Researcher: The target is a MoaD/ThiS family protein from a Candidatus Bathyarchaeota archaeon, and the binder is a helical minibinder of 67 residues.

Target sequence: MKVKLKLYGDLKAKANKSEIELSMPKGSKVRDLLFIISKNFNEEFKEALLNSSGKLKPTIIMLVNGRNIDFINKLETQLADGDIISLVPAVFGG

Starting binder: MSKVEIYKAIAKEFGNEEVFNYLKAVLGDEDDLRELLSEMPEDEILSFYVKIAAFFNKEKIEEILRQ

The predicted pose of the binder on its target:
Amino acid sequence: MKVKLKLYGDLKAKANKSEIELSMPKGSKVRDLLFIISKNFNEEFKEALLNSSGKLKPTIIMLVNGRNIDFINKLETQLADGDIISLVPAVFGG
Amino acid sequence: MSKVEIYKAIAKEFGNEEVFNYLKAVLGDEDDLRELLSEMPEDEILSFYVKIAAFFNKEKIEEILRQ
């Protein structure tokens, strides 16, 4: 299945892209997406998005099709083909 | 009413237009702000505002403590 990351603010700057398409196994969850990011993206981008344990920083808002995953199932949120995942920093980057 | 206008009205109603300006500054681009807000249902915009306001207020407090 394929999903699209939409990057905002400092994440967009650090990735030098506003959108990234990712392929992942059918039935993948948000936790699986974070693992793919931890393995496949540059250090500066990873440090802007993830904490040292590989989890999403509390200062990053993740939306799946415009809905915050905190109101879906957090890391257990199921992803589907064609999903749009928006990554929004809520604080200035460093 | 556009999603940007809804977010703006919420910020104004709570007496905190600085939260709107804060988000615009964090994103760096008003077009990105419009695109982001257009992705969200109206009920999500309220929840989103509350979350942004919390980060804004926390950051303001931390700035004061660093002085």

What is the site like?

Modeller: The target offers a largely hydrophobic strand surface, with Y8, I61, L63 and V88, leading into a tail that carries A90, V91 and F92. Its charged K6, K12, R67 and D70 lie around the edges. The binder meets this site with its second, third and fourth helices. All structures and outcomes here are computed predictions, with no experimental measurement behind them.

Researcher: What does K51A do to the starting design?

Modeller: It is expected to reduce affinity. The binder's K51, in helix 4, lies against target I61 and forms a salt bridge with target D70. Alanine has no charge and only grazes I61, so lysine probably earns its place with both its chain and its tip. The starting design remains the reference, meaning the best so far, on which each step builds.

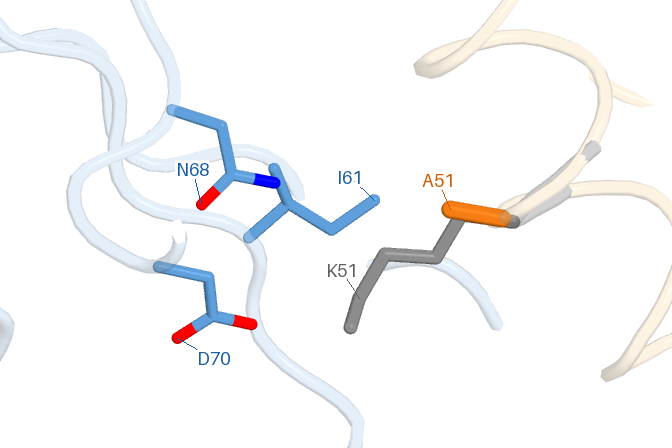
K51A near target I61, N68 and D70, with the old side chain gray, the new one orange and target residues blue. In every panel, a dashed line is a polar contact in that particular model; the description keeps to bonds found in a majority of the models.

Researcher: How does Y22L/M40R fare?

Modeller: It ranks far lower. In the reference, Y22 on helix 2 hydrogen-bonds to the backbone of target A90 and rests on A90 and F92, while M40, in a binder loop, covers target L63 and G66. Leucine cannot make that bond, and arginine brings charge to a nonpolar spot. The variant has no reliable placement, and either mutation could be responsible.

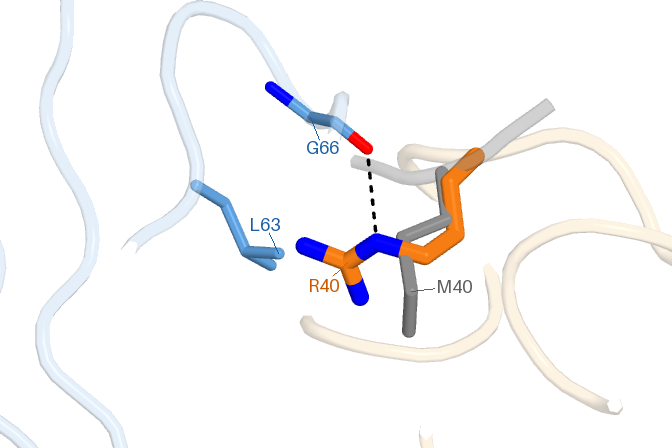
M40R with target L63 and G66.

Researcher: And E44T?

Modeller: The modelled interface deteriorates sharply. E44, in binder helix 4, lies along target R67, pairs with its charge and hydrogen-bonds to the backbone of target N68. With threonine, the binder finds no convincing position. A short side chain branched near the backbone may lack the reach, and it also suits a helix poorly.

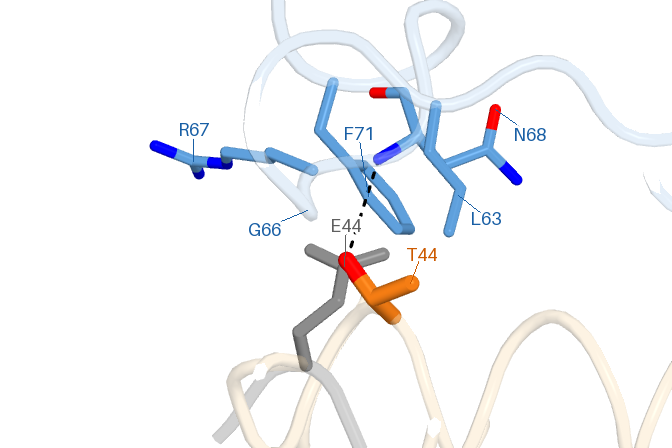
E44T among target L63, G66, R67, N68 and F71.

Researcher: What happens with L36N?

Modeller: This is expected to reduce affinity greatly. The binder's L36, in helix 3, nestles against target Y8 and V88, and without it the docking becomes uncertain. Asparagine is similar in size but polar, and this patch probably offers little to repay its amide for leaving water.

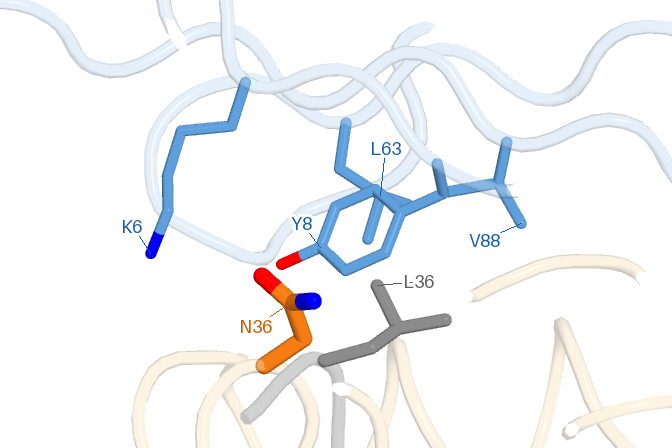
L36N laid onto the earlier design's pose, with target K6, Y8, L63 and V88.

Researcher: What about E39S?

Modeller: It ranks higher and becomes the reference. E39, in binder helix 3, has a salt bridge with target K6 and hydrogen bonds to target Y8 and S86. Serine gives these up and only brushes target N65 and G66. Elsewhere, binder D29 gains a salt bridge with target K12, and binder V26 shifts from target P89 to A90. Perhaps the glutamate's bonds do not cover the cost of partly burying its charge, or the smaller residue lets the binder settle better.

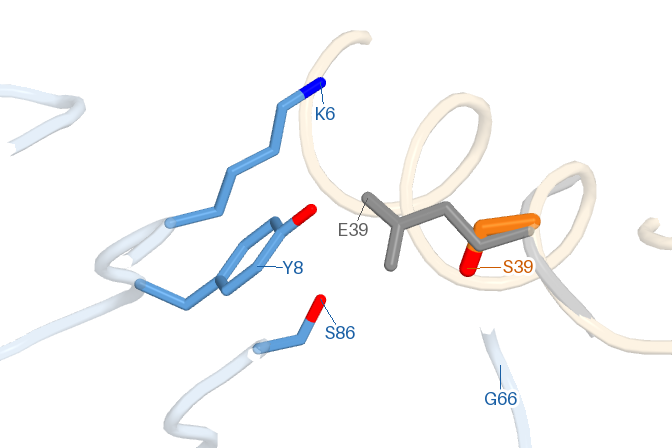
E39S beside target K6, Y8, G66 and S86.

Researcher: How does E59V compare?

Modeller: It ranks about level, so the reference stays. The binder's E59, in helix 4, just skims target V91, and valine makes no lasting contact. There seems little to lose here, and valine may be too short to gain anything.

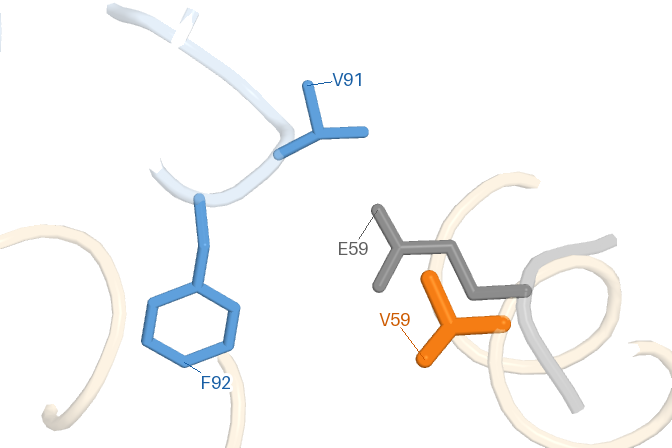
E59V with target V91 and F92.

Researcher: What comes of I6L/I61A in the binder?

Modeller: The pair is expected to enhance affinity, and both mutations are carried forward. Neither position, in helices 1 and 4 respectively, touches the target steadily before or after, so contacts do not explain the gain. Leucine and alanine both favor helices more than isoleucine does, which might help the fold, but their effects cannot be separated.

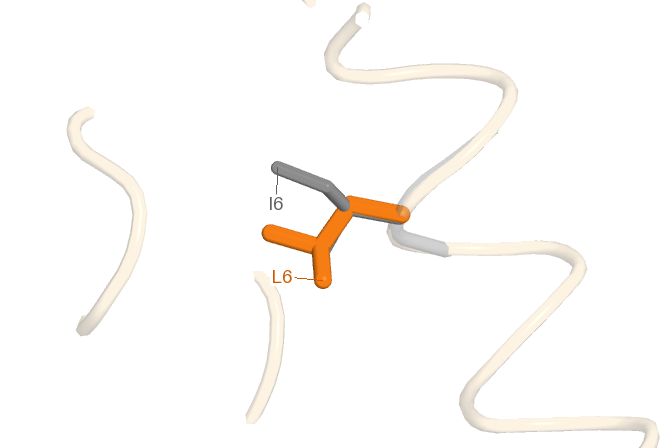
I6L, with no target residue close enough to be drawn.

Researcher: And Y22W/L36N?

Modeller: The modelled interface deteriorates severely, leaving no dependable arrangement of the two chains. Tryptophan removes the hydroxyl of binder Y22, which bonds to the target's A90 backbone and sits on F92. Asparagine again replaces the leucine on target Y8 and V88. Since L36N alone was enough for such a drop, this step says little about tryptophan.

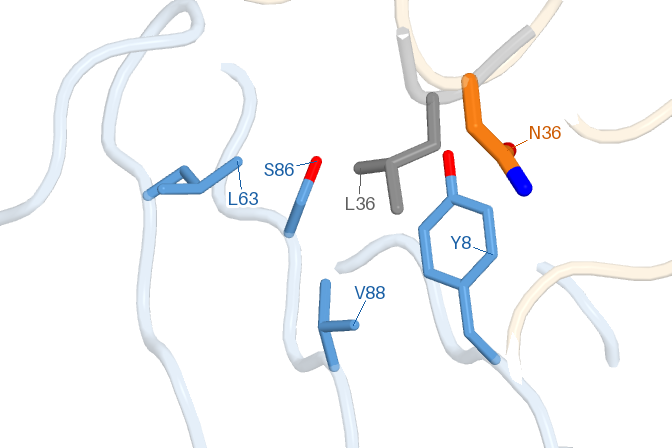
L36N laid onto the earlier design's pose, with target Y8, L63, S86 and V88.

Researcher: Where does V26M/E44Y land?

Modeller: It ranks much lower. V26, in binder helix 2, touches the target's tail from P89 through F92, whereas methionine keeps only P89 and A90. Tyrosine at binder position 44 hydrogen-bonds to target N68 and meets F71, but leaves R67. The binder also loses D29's salt bridge with K12, S47's contact with F71 and F48's with V88. The larger side chains may push the binder out of register, though neither can be singled out.

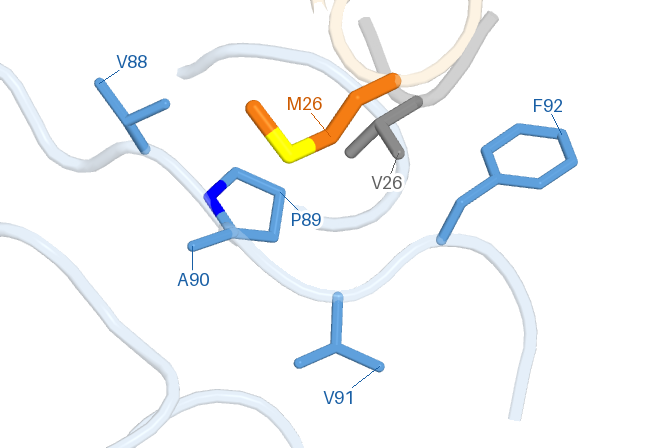
V26M along target V88, P89, A90, V91 and F92.

Researcher: What is predicted for L36R/F55I?

Modeller: The pair is expected to reduce affinity substantially, and the binder has no trustworthy pose. Arginine puts a charge where binder L36 meets target Y8 and V88. Isoleucine removes the ring of F55, in binder helix 4, which spans target T59, A90 and V91. Either could plausibly disrupt the hydrophobic packing.

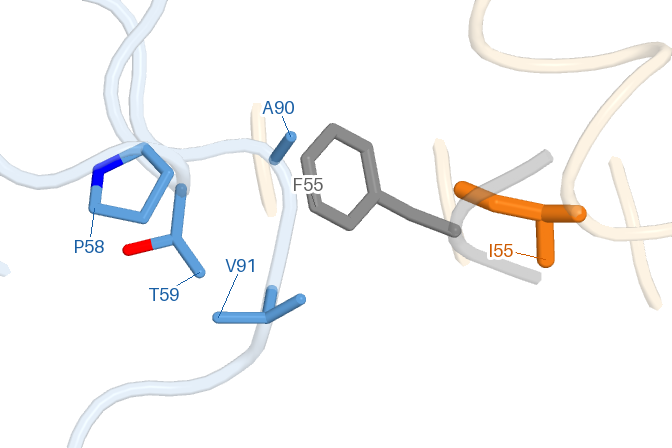
F55I laid onto the earlier design's pose, with target P58, T59, A90 and V91.

Researcher: How about L36F?

Modeller: It ranks far lower. Phenylalanine keeps target Y8 and V88 and adds L63, and binder L27 gains contact with V88 and a backbone hydrogen bond to target G9. However, binder V26 loses V91, F48 loses V88, and the salt bridge from D29 to K12 breaks. The ring seems to force a rearrangement. Taken with L36N, this suggests the position needs leucine's shape as well as its nonpolar character.

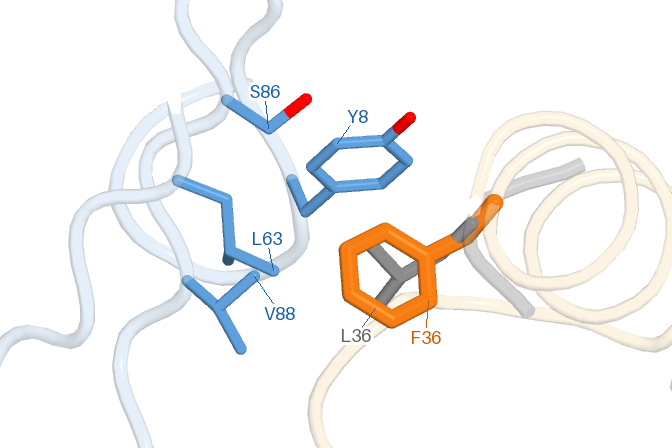
L36F among target Y8, L63, S86 and V88.

Researcher: What does E59Y do?

Modeller: The modelled interface improves, and this variant is the new reference. Binder E59 now makes only glancing contact with target F92, while tyrosine settles against it. An aromatic ring probably supplies the reach and flat surface that valine lacked, joining binder Y22, A25 and V26 around that phenylalanine.

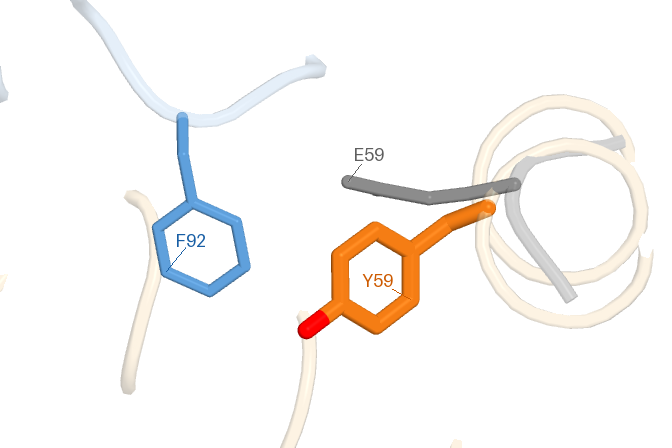
E59Y beside target F92.

Researcher: And D29Y/D32W?

Modeller: This is expected to reduce affinity. Binder D29, in a loop, and D32, in helix 3, both form salt bridges with target K12, and D32 also leans on target Y8. Tyrosine makes no steady contact, while tryptophan lies against Y8 and K12. The added packing apparently fails to replace the negative charge around the lysine, although bulk may also contribute.

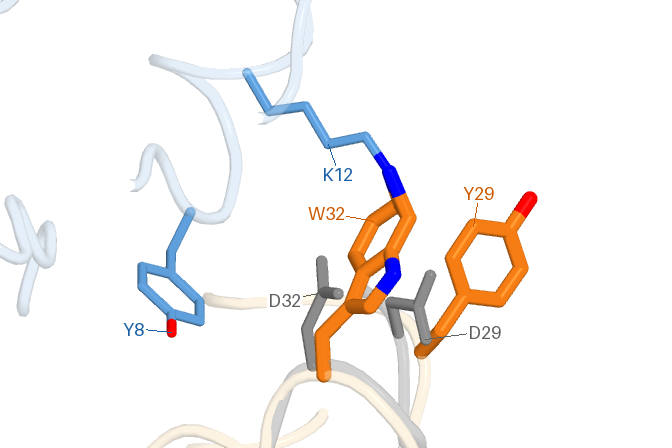
D29Y and D32W with target Y8 and K12.

Researcher: How does I64E turn out?

Modeller: It ranks lower. This position in binder helix 4 has no stable target contact with either residue, and the only difference is that binder P41 gains target G66, which does not explain the drop. The isoleucine may support the binder's own packing.

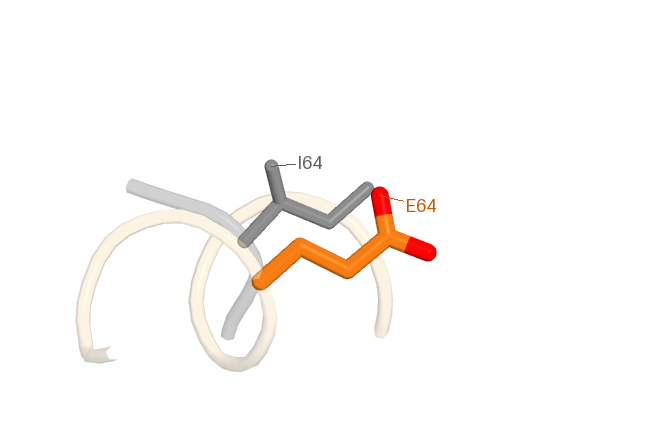
I64E, with no target residue near enough to be drawn.

Researcher: What about F55I by itself?

Modeller: The modelled interface deteriorates markedly. Of target T59, A90 and V91, isoleucine retains only A90. Binder K51 also loses its salt bridge with D70, and binder Y59 comes off F92. Binder Y22 and I52 gain some packing, but the broad ring appears necessary to seat this part of helix 4.

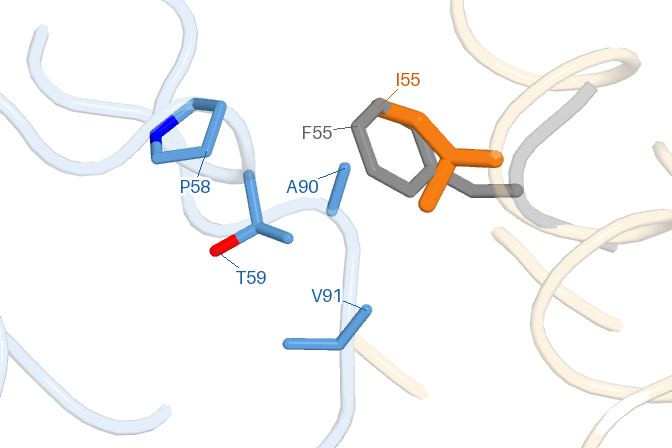
F55I among target P58, T59, A90 and V91.

Researcher: What does E44Q give?

Modeller: Predicted affinity is essentially unchanged, and the reference stays. Glutamine still lies along target R67 and hydrogen-bonds to the N68 backbone. Binder E44 has no salt bridge with R67 in this reference, so its charge appears dispensable here.

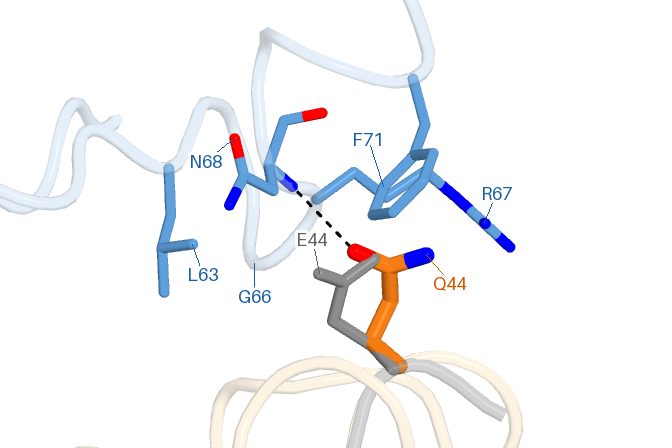
E44Q among target L63, G66, R67, N68 and F71.

Researcher: And D32N?

Modeller: The modelled interface holds steady, and the mutation is not kept. Asparagine preserves the contact with target Y8 but gives up the salt bridge with K12. Binder D29 still pairs with that lysine, which may be why this is tolerated when replacing both aspartates was not.

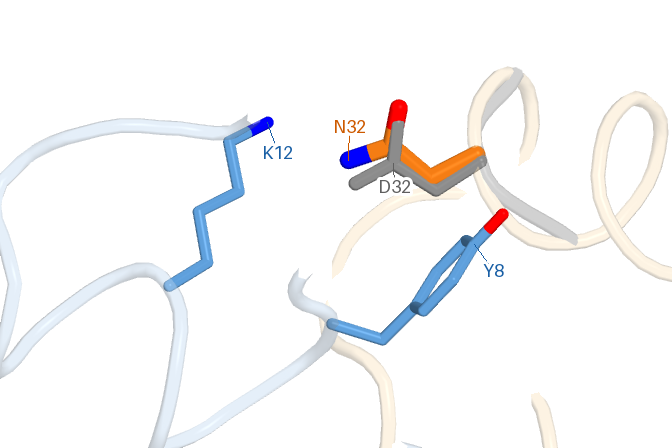
D32N with target Y8 and K12.

Researcher: How does E44M do?

Modeller: Its rank hardly moves, so glutamate stays. Methionine loses the hydrogen bond to target N68, yet keeps R67 and reaches F71. Glutamate, glutamine and methionine share a long, flexible chain, which probably matters more than the end group. That would also fit the result with threonine, although it came from an earlier reference.

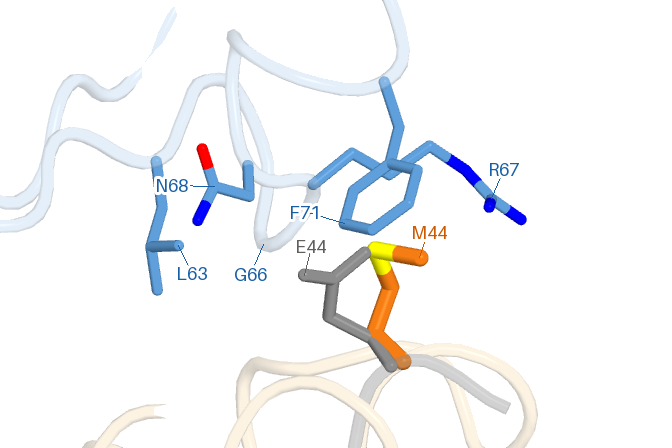
E44M among target L63, G66, R67, N68 and F71.

Researcher: What happens with Y59F?

Modeller: Affinity is expected to stay about the same, and tyrosine is retained. Phenylalanine rests on target F92 as tyrosine does, suggesting that the ring provides the benefit and the hydroxyl adds little.

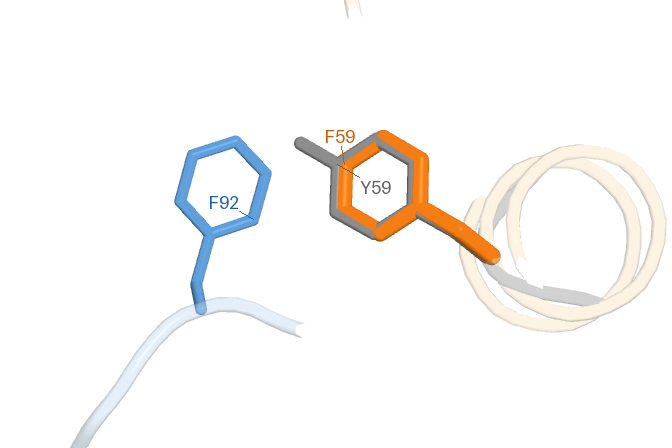
Y59F beside target F92.

Researcher: Which design is best overall?

Modeller: The one carrying I6L/E39S/E59Y/I61A. It ranks far higher than the start, and its interface is predicted with confidence.

Final binder: MSKVELYKAIAKEFGNEEVFNYLKAVLGDEDDLRELLSSMPEDEILSFYVKIAAFFNKYKAEEILRQ

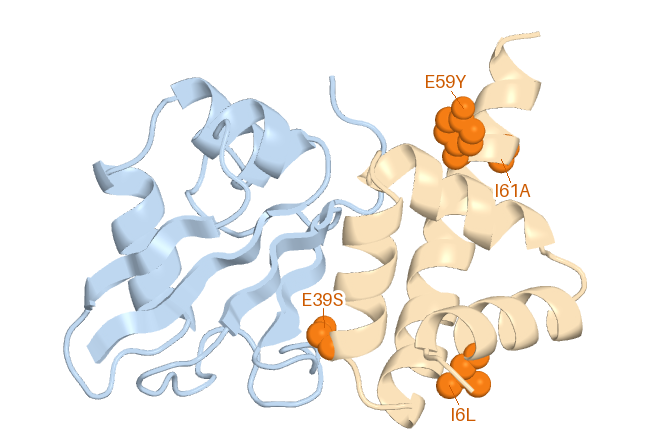
The whole final complex, with the target pale blue, the binder pale orange and side chains that differ from the start as orange spheres.

Researcher: So what does this target want from a binder?

Modeller: The predictions favor closely fitted hydrophobic contacts: leucine at binder position 36 against target Y8 and V88, phenylalanine at 55 across target T59, A90 and V91, and tyrosine or phenylalanine at 59 on target F92. Binder Y22, V26 and M40 also sit in the interface, but they were only changed in pairs, so their individual needs remain uncertain.

At the edges, the predictions favor lysine at binder position 51 for target I61 and D70, an acidic residue near target K12, and a long, flexible side chain at 44 along target R67. At binder position 39, a small serine is preferred to glutamate despite making fewer bonds. Positions away from the target count too, with the leucine and alanine pair at 6 and 61 favored, and isoleucine preferred to glutamate at 64.

The changes to avoid in the binder are a polar or bulkier residue at 36, loss of the ring at 55, a short side chain at 44 or 51, and aromatic replacement of both aspartates facing the target's K12.